The target is small ribosomal subunit protein uS8 from Campylobacter fetus subsp. fetus.

Target sequence: MINDLISDGLTRIRNASMRRLDTTKLLHSNVVEATLKILANKSYIESYNVVEEGNKKFINVVLKYDERGRSVINELKRVSKPGRRVYQGRDEIKRFKNGYGTIIVSTSKGVLSNDEAHKAGVGGEVLCTVW

Starting nanobody, numbered sequentially along the chain: QVQLQESGGGLVQPGGSLTLSCAASGYGVEALETGWFRQAPGKENEGVAAISTESGDTTYADSVKGRFTISRDNAKDTVYLRMNSLKPEDTAIYYCASLSVDYEEERLRTYWGQGTQVTVSS

In silico complex, binder last:
């Protein structure tokens, strides 16, 4: 049952990183793609691209490792889930930013990192956090 | 709703050591991470160190790497900052902060302590 494509995608990334794979394939949605864009911009993954296989769309994710072969992603946590949503107000953006990780937020202006949401003056639903 | 209480600050000579504590109390929240910020006179807050509740992974500001160590005692809901090789530049008010999910409000919130003074001088 896949009614939370973000949680599924984070799990696939986590599992592939533990196995030290070069790439992993995620099921496509607009919000998963937007989340991956933030991960790439923050250098938690090397890159991603959308591909079609038959009548389905997937996202190929190129994983990133440090010079010792360890994943650059130390933690991926799904915060808001179907049935239990979690929100962040525009005045509550007090994460330990720019060195302590990234909060990914779905807002009226799109899926944004905590830094981007702060700059845009918006809050929203907290999708996940990454370290 | 959570309350954070810092302790362990004080006056120390250059090269000395201190250990700060941040005790958390409250209910209905899940802490995602806890960290330390500091504010020197006339300067902005800067992040010092943070530790993830789930993984125990840590991060440090470049200015304190190799000198400061953050750790967590889960049994006591307490986070520690061990500060070695202190310099006059480390003089600041040190604040504990926790990024937590508040289940009653269905909100991600940052909770702050009141701060503890660390002074490094001859």
């Amino acid at each position: 049952m896949i009614n939370d494509l973000i949680s599924d995608g984070l799990t696939r990334i986590r599992n592939a990183s533990m196995r030290r794979l070069d790439t992993t394939k995620l099921l496509h949605s607009n919000v998963v793609e937007a989340t991956l864009k933030i991960l790439a911009n923050k250098s938690y993954i090397e890159s991603y691209n959308v591909v079609e296989e038959g009548n389905k769309k997937f996202i190929n994710v190129v994983l990133k490792y440090d010079e010792r072969g360890r994943s650059v992603i130390n933690e991926l946590k799904r915060v808001s889930k179907p049935g239990r949503r979690v929100y962040q107000g525009r005045d509550e953006i007090k994460r330990f930013k720019n060195g302590y990780g990234t909060i990914i937020v779905s807002t009226s202006k799109g899926v944004l990192s905590n830094d981007e949401a702060h700059k845009a003056g918006v809050g929203g639903e907290v999708l996940c956090t990454v370290w | 709703q959570v309350q954070l209480q810092e302790s362990g600050g004080g006056l120390v000579q250059p090269g000395g050591s201190l250990t700060l504590s941040c005790a958390a109390s409250g209910y209905g929240v899940e802490a995602l991470e806890t960290g330390w910020f500091r504010q020197a006179p006339g300067k902005e807050n800067e992040g010092v160190a943070a530790i993830s509740t789930e993984s125990g992974d840590t991060t440090y500001a470049d200015s304190v790497k190799g000198r400061f160590t953050i750790s967590r005692d889960n049994a006591k809901d307490t986070v520690y900052l061990r500060m070695n090789s202190l310099k006059p530049e480390d003089t600041a008010i040190y604040y504990c902060a926790s990024l937590s999910v508040d289940y009653e409000e269905e909100r991600l919130r940052t909770y702050w302590g009141q701060g503890t003074q660390v002074t490094v001088s001859s």

Every structure and binding outcome here comes from computation, and none has been measured.

## Variant 1: R107M

Does R107M leave the nanobody binding better or worse than the baseline, which is the starting design? Far worse, by prediction. Arg107, in the binder's CDR3, lies against target Glu92 and forms a salt bridge with it. With methionine there, the complex cannot be modelled reliably. Methionine is long and flexible but uncharged, so the lost charge pair is the likely cause.

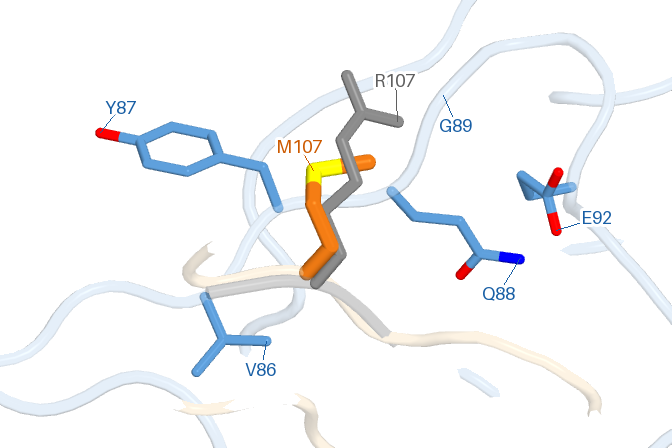
R107M near target Tyr87, Gln88 and Glu92, with the old side chain in gray, the new one in orange and target residues in blue. The close-ups each come from a single predicted structure, whose polar contacts are dashed; some don't hold up in repeat predictions, and the text doesn't count them.

## Variant 2: E30G/L32Y

If the E30G/L32Y variant were made, would it lose its grip? Yes, its predicted grip loosens greatly. Both CDR1 residues meet target Lys77 in the baseline, Glu30 through a salt bridge and Leu32 by resting against it. The variant has no dependable placement on the target. Glycine removes the charge and tyrosine adds bulk, and either could be responsible.

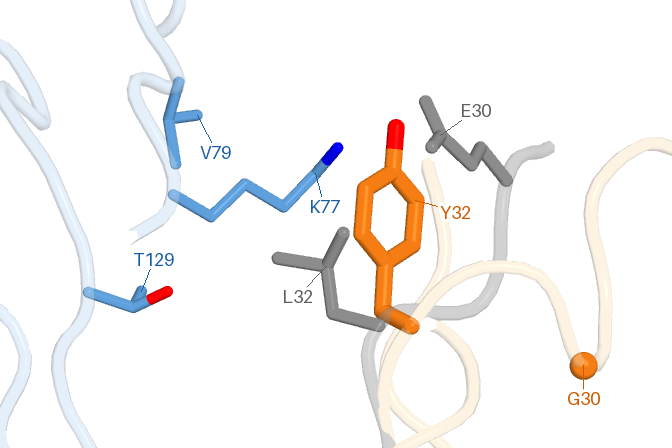
E30G/L32Y laid onto the baseline pose, near target Lys77, Val79 and Thr129.

## Variant 3: L108S/T110N

Which binds more strongly, L108S/T110N or the baseline? The baseline, by a wide predicted margin. In CDR3, Leu108 makes a backbone-to-backbone hydrogen bond with target Tyr87 and nestles against target Ile103 and Val126. Binder Thr110 only grazes target Glu92 and Lys94. The variant's position is uncertain. A small polar serine would cover that hydrophobic patch poorly, though the asparagine may also contribute.

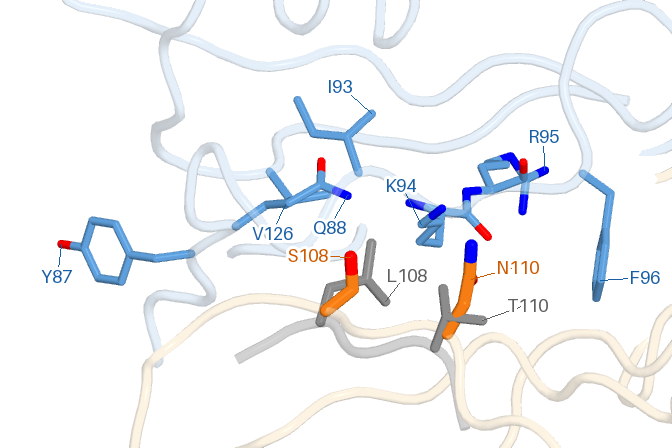
L108S/T110N laid onto the baseline pose, near target Tyr87, Lys94, Phe96 and Val126.

## Variant 4: E54S

How would E54S change engagement with the target? It is predicted to weaken it sharply. Glu54, in CDR2, lies against target Glu75, so removing one of these like charges might seem helpful. Yet the serine variant finds no convincing fit. The baseline contacts do not readily explain this, although the glutamate may supply useful packing or an attraction to nearby target Lys77.

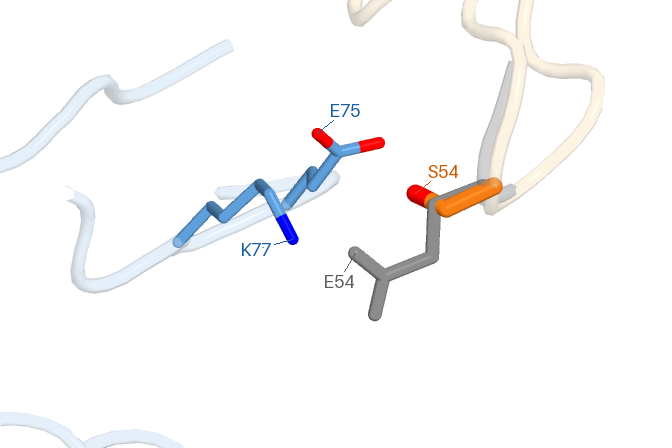
E54S laid onto the baseline pose, beside target Glu75 and Lys77.

## Variant 5: S55R/S98R

Is S55R/S98R better or worse at binding than the baseline? It is computed to be much worse. Ser55 in CDR2 hydrogen-bonds to target Glu75, while Ser98 in CDR3 has no lasting contact with the target. With both arginines, no trustworthy arrangement emerges. Arginine could in principle pair with a glutamate, but its size may be hard to accommodate at either position.

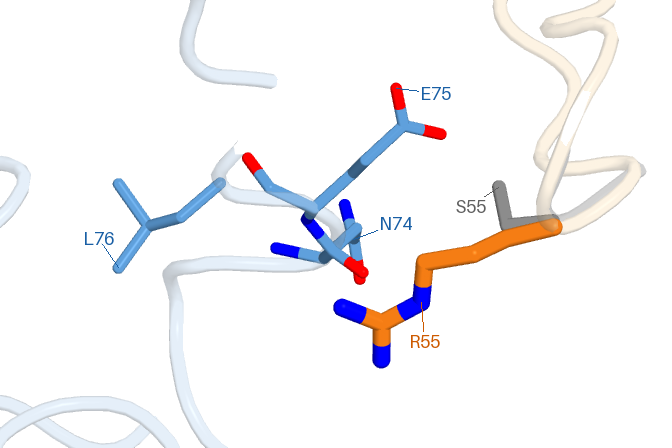
S55R laid onto the baseline pose, near target Asn74, Glu75 and Leu76.

## Variant 6: S52F

Would S52F cost the binder its grip? Yes, the expected grip is far looser. Ser52, in CDR2, hydrogen-bonds to target Glu75 and sits against target Trp131. The phenylalanine variant cannot be placed with confidence. Its ring has no hydroxyl to offer the glutamate and probably needs more room than the site allows.

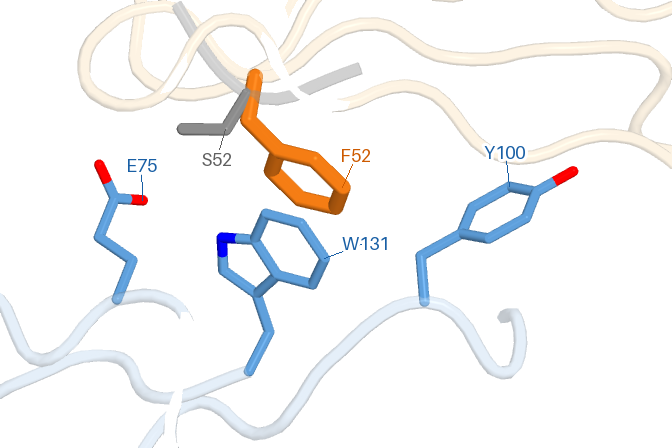
S52F beside target Glu75, Tyr100 and Trp131.

## Variant 7: A50Y

How does A50Y rank against the baseline? The two look equivalent in predicted binding. Ala50, in CDR2, touches target Tyr100. Tyrosine keeps that contact, reaches target Phe96 and hydrogen-bonds to the backbone of target Lys97. Elsewhere, binder Leu99 settles against target Phe96, and binder Arg107 against target Tyr87. This aromatic region evidently has room for another ring, but the added contacts bring no clear gain, and the baseline keeps alanine.

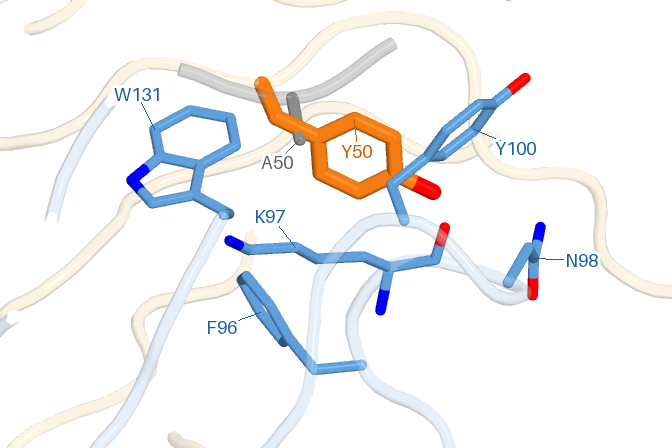
A50Y among target Phe96, Lys97, Tyr100 and Trp131.

## Variant 8: E30N/L99V

What does E30N/L99V do to engagement? It weakens it greatly in the prediction. Asparagine removes the charge that CDR1 Glu30 pairs with target Lys77. Valine shortens CDR3 Leu99, which only brushes target Phe96 and Ile103. The resulting model is too uncertain to show new contacts. As with E30G/L32Y, the lost salt bridge is a suspect, but neither variant isolates it.

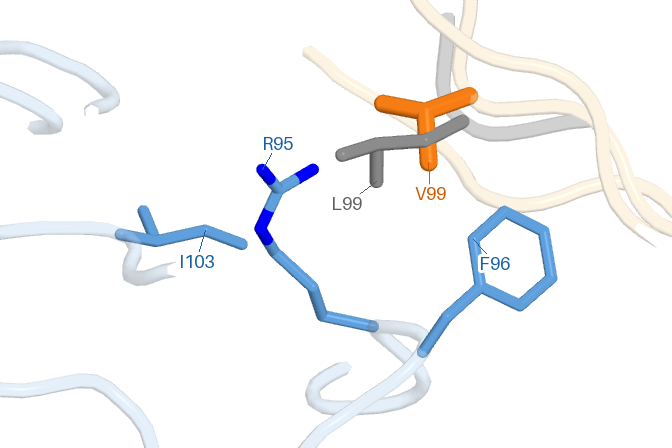
L99V laid onto the baseline pose, near target Arg95, Phe96 and Ile103.

## Variant 9: S52G

With S52G, does the nanobody hold the target more or less firmly than the baseline does? Far less firmly, as modelled. Glycine strips away the CDR2 side chain that bonds to target Glu75 and touches target Trp131, and no reliable complex results. Crowding cannot explain this loss, which suggests that the serine itself contributes, through its hydroxyl or by steadying the loop.

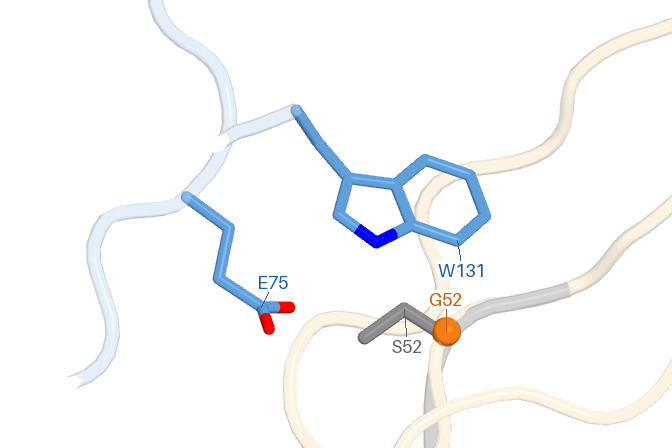
S52G laid onto the baseline pose, beside target Glu75 and Trp131.

## Variant 10: S55K/E106L

Would an S55K/E106L variant lose grip on the target? Yes, its predicted grip loosens. At CDR2 position 55, lysine trades serine's hydrogen bond with target Glu75 for one with the backbone of target Asn74. In CDR3, Leu106 keeps the glutamate's backbone bond to target Tyr87 and adds contact with target Arg84. Binder Glu33 also loses its hydrogen bond to target Trp131. The lost bonds may outweigh the gains, but the effects of the two mutations cannot be separated.

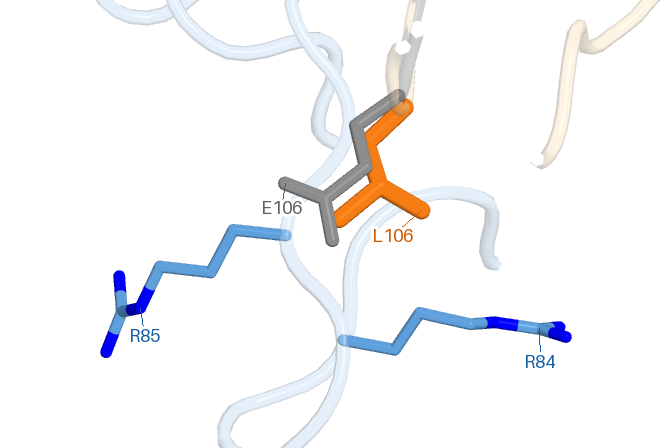
E106L beside target Arg84 and Arg85.

## Variant 11: S52T

Which holds the target more strongly, S52T or the baseline? The baseline is predicted to be much stronger. Threonine retains a hydroxyl that could bond to target Glu75, yet the variant has no well-defined placement. Its extra methyl group may crowd target Trp131 or turn the hydroxyl aside. Taken with the phenylalanine and glycine results, this suggests that the CDR2 site needs both serine's hydroxyl and its small size.

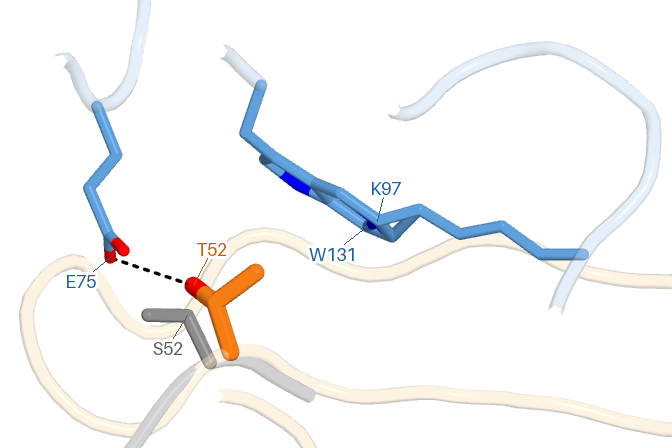
S52T near target Glu75, Lys97 and Trp131.

## Variant 12: S98M

How would S98M alter engagement? It weakens the computed engagement. Neither serine nor methionine makes a stable target contact from this CDR3 position, but framework Phe37 of the binder loses its contact with target Phe96. The effect is presumably indirect, with the larger side chain shifting its neighbours. That would also fit the S55R/S98R result.

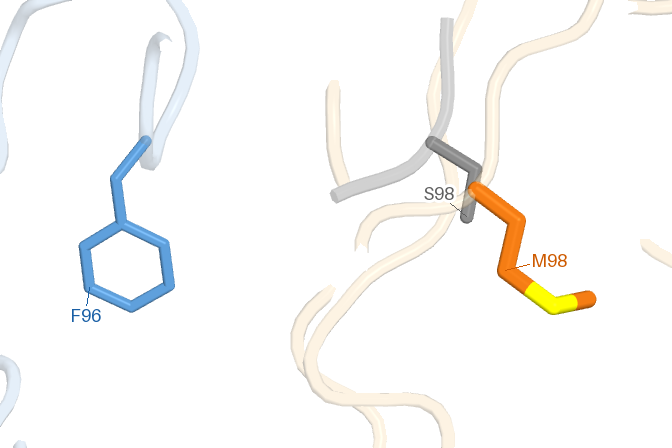
S98M near target Phe96.

## Variant 13: A97G

Is the A97G variant a better or a worse binder than the baseline? Neither, as predicted binding is about equal. Ala97, at the start of CDR3, just skims target Phe96, and glycine makes no persistent contact. The methyl group seems to add little, and the baseline stays as it is.

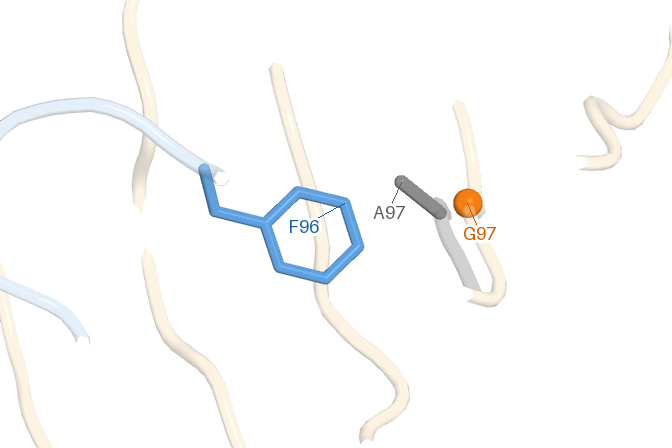
A97G near target Phe96.

## Variant 14: E33R

Would E33R loosen the binder's grip? No, its predicted grip tightens. Glu33, in CDR1, lies against target Phe96 and Trp131 and hydrogen-bonds to the tryptophan. Arginine stays against Trp131, exchanges Phe96 for target Tyr100, and forms a salt bridge with target Glu75 and a hydrogen bond to target Thr129. A long, positive side chain plausibly suits this spot because it can lie along aromatic rings while reaching an acid.

Elsewhere, binder Gly47 gains a backbone-to-backbone bond with target Lys97, binder Leu99 meets target Tyr100, and binder Arg107 meets target Tyr87. Binder Asp57 eases away from target Asn74. E33R is carried into the baseline.

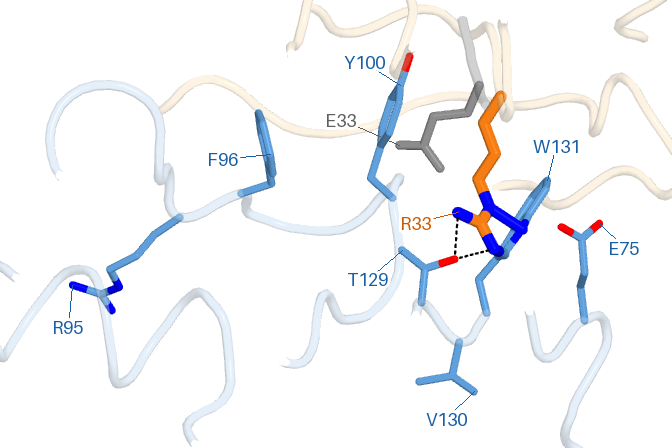
E33R among target Glu75, Phe96, Tyr100, Thr129 and Trp131.

## Variant 15: S52G with Arg33

How does S52G rank against the baseline that now carries Arg33? The baseline binds far more strongly in the prediction. Binder Ser52 still bonds to target Glu75 and touches target Trp131, and without it the complex again cannot be modelled with confidence. Arg33 reaches those same target residues but apparently cannot stand in for the serine.

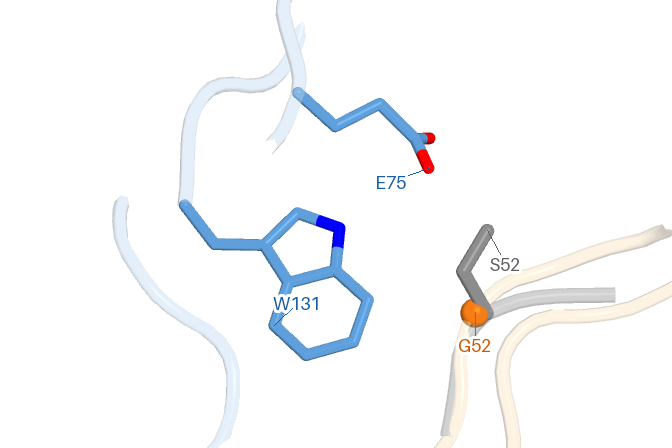
S52G laid onto the baseline pose, next to target Glu75 and Trp131.

## Variant 16: D57S/R109K

How would D57S/R109K change engagement? It is predicted to strengthen it. At CDR2 position 57, serine makes only glancing contact with target Asn74 and Trp131, as aspartate does. In CDR3, Arg109 has a salt bridge with target Glu92, whereas lysine hardly reaches it. These contacts do not explain the gain. Removing a negative charge in the vicinity of target Glu75 might help, but neither mutation is tested alone. Both join the baseline.

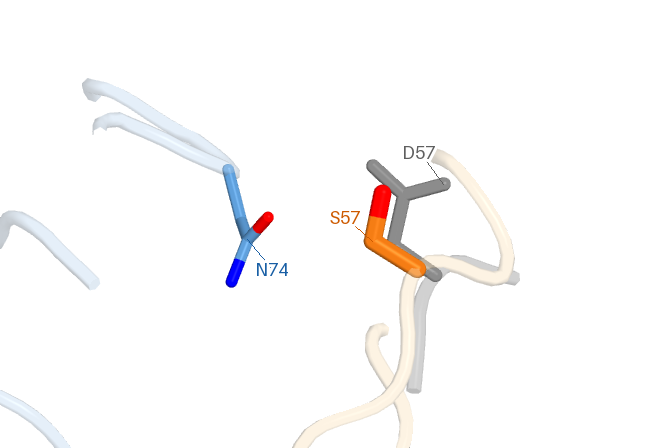
D57S beside target Asn74.

## What this target wants from a binder

The best design overall is E33R/D57S/R109K. Its predicted binding is far better than that of the starting nanobody, and its modelled interface is moderately confident.

Final sequence: QVQLQESGGGLVQPGGSLTLSCAASGYGVEALRTGWFRQAPGKENEGVAAISTESGSTTYADSVKGRFTISRDNAKDTVYLRMNSLKPEDTAIYYCASLSVDYEEERLKTYWGQGTQVTVSS

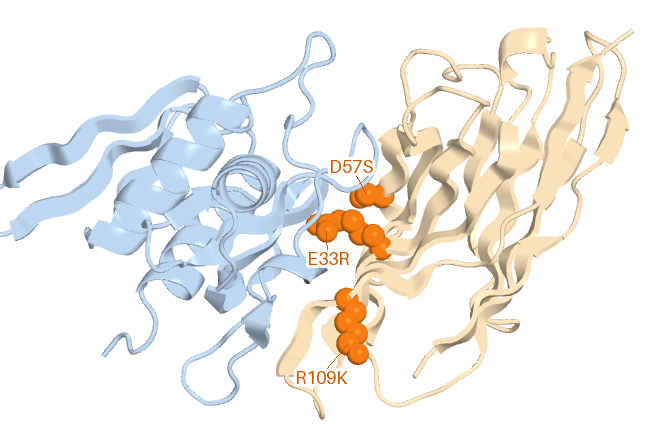
The final complex, with the target in pale blue, the binder in pale orange and the side chains changed by E33R/D57S/R109K as orange spheres.

Around target Glu75, Tyr100 and Trp131, the predictions favor arginine at binder position 33, the only improvement traced to a single mutation. In the final model it lies against both rings and bonds to target Thr129, although its salt bridge to Glu75 is no longer evident. They also favor serine at binder position 52 and, less certainly, at 55, each offering a small hydroxyl side chain to Glu75.

At target Lys77, the predictions favor keeping binder Glu30 and Glu54, which both form salt bridges with it in the final model, and Leu32 alongside. Only Glu54 is tested alone.

Along CDR3, they favor a positive Arg107 for target Glu92, while the salt bridge from binder position 109 appears dispensable. Binder Glu106 and Leu108 hold target Tyr87 through backbone bonds, and position 108 probably needs a hydrophobic side chain to cover target Ile103 and Val126.

The predictions argue against removing the charge at binder positions 54 or 107, replacing Ser52 even with threonine, or enlarging Ser98. Long basic residues at position 55 also look unpromising, though they appear only in paired mutations. Binder positions 50 and 97 tolerate tyrosine and glycine respectively, with no predicted benefit.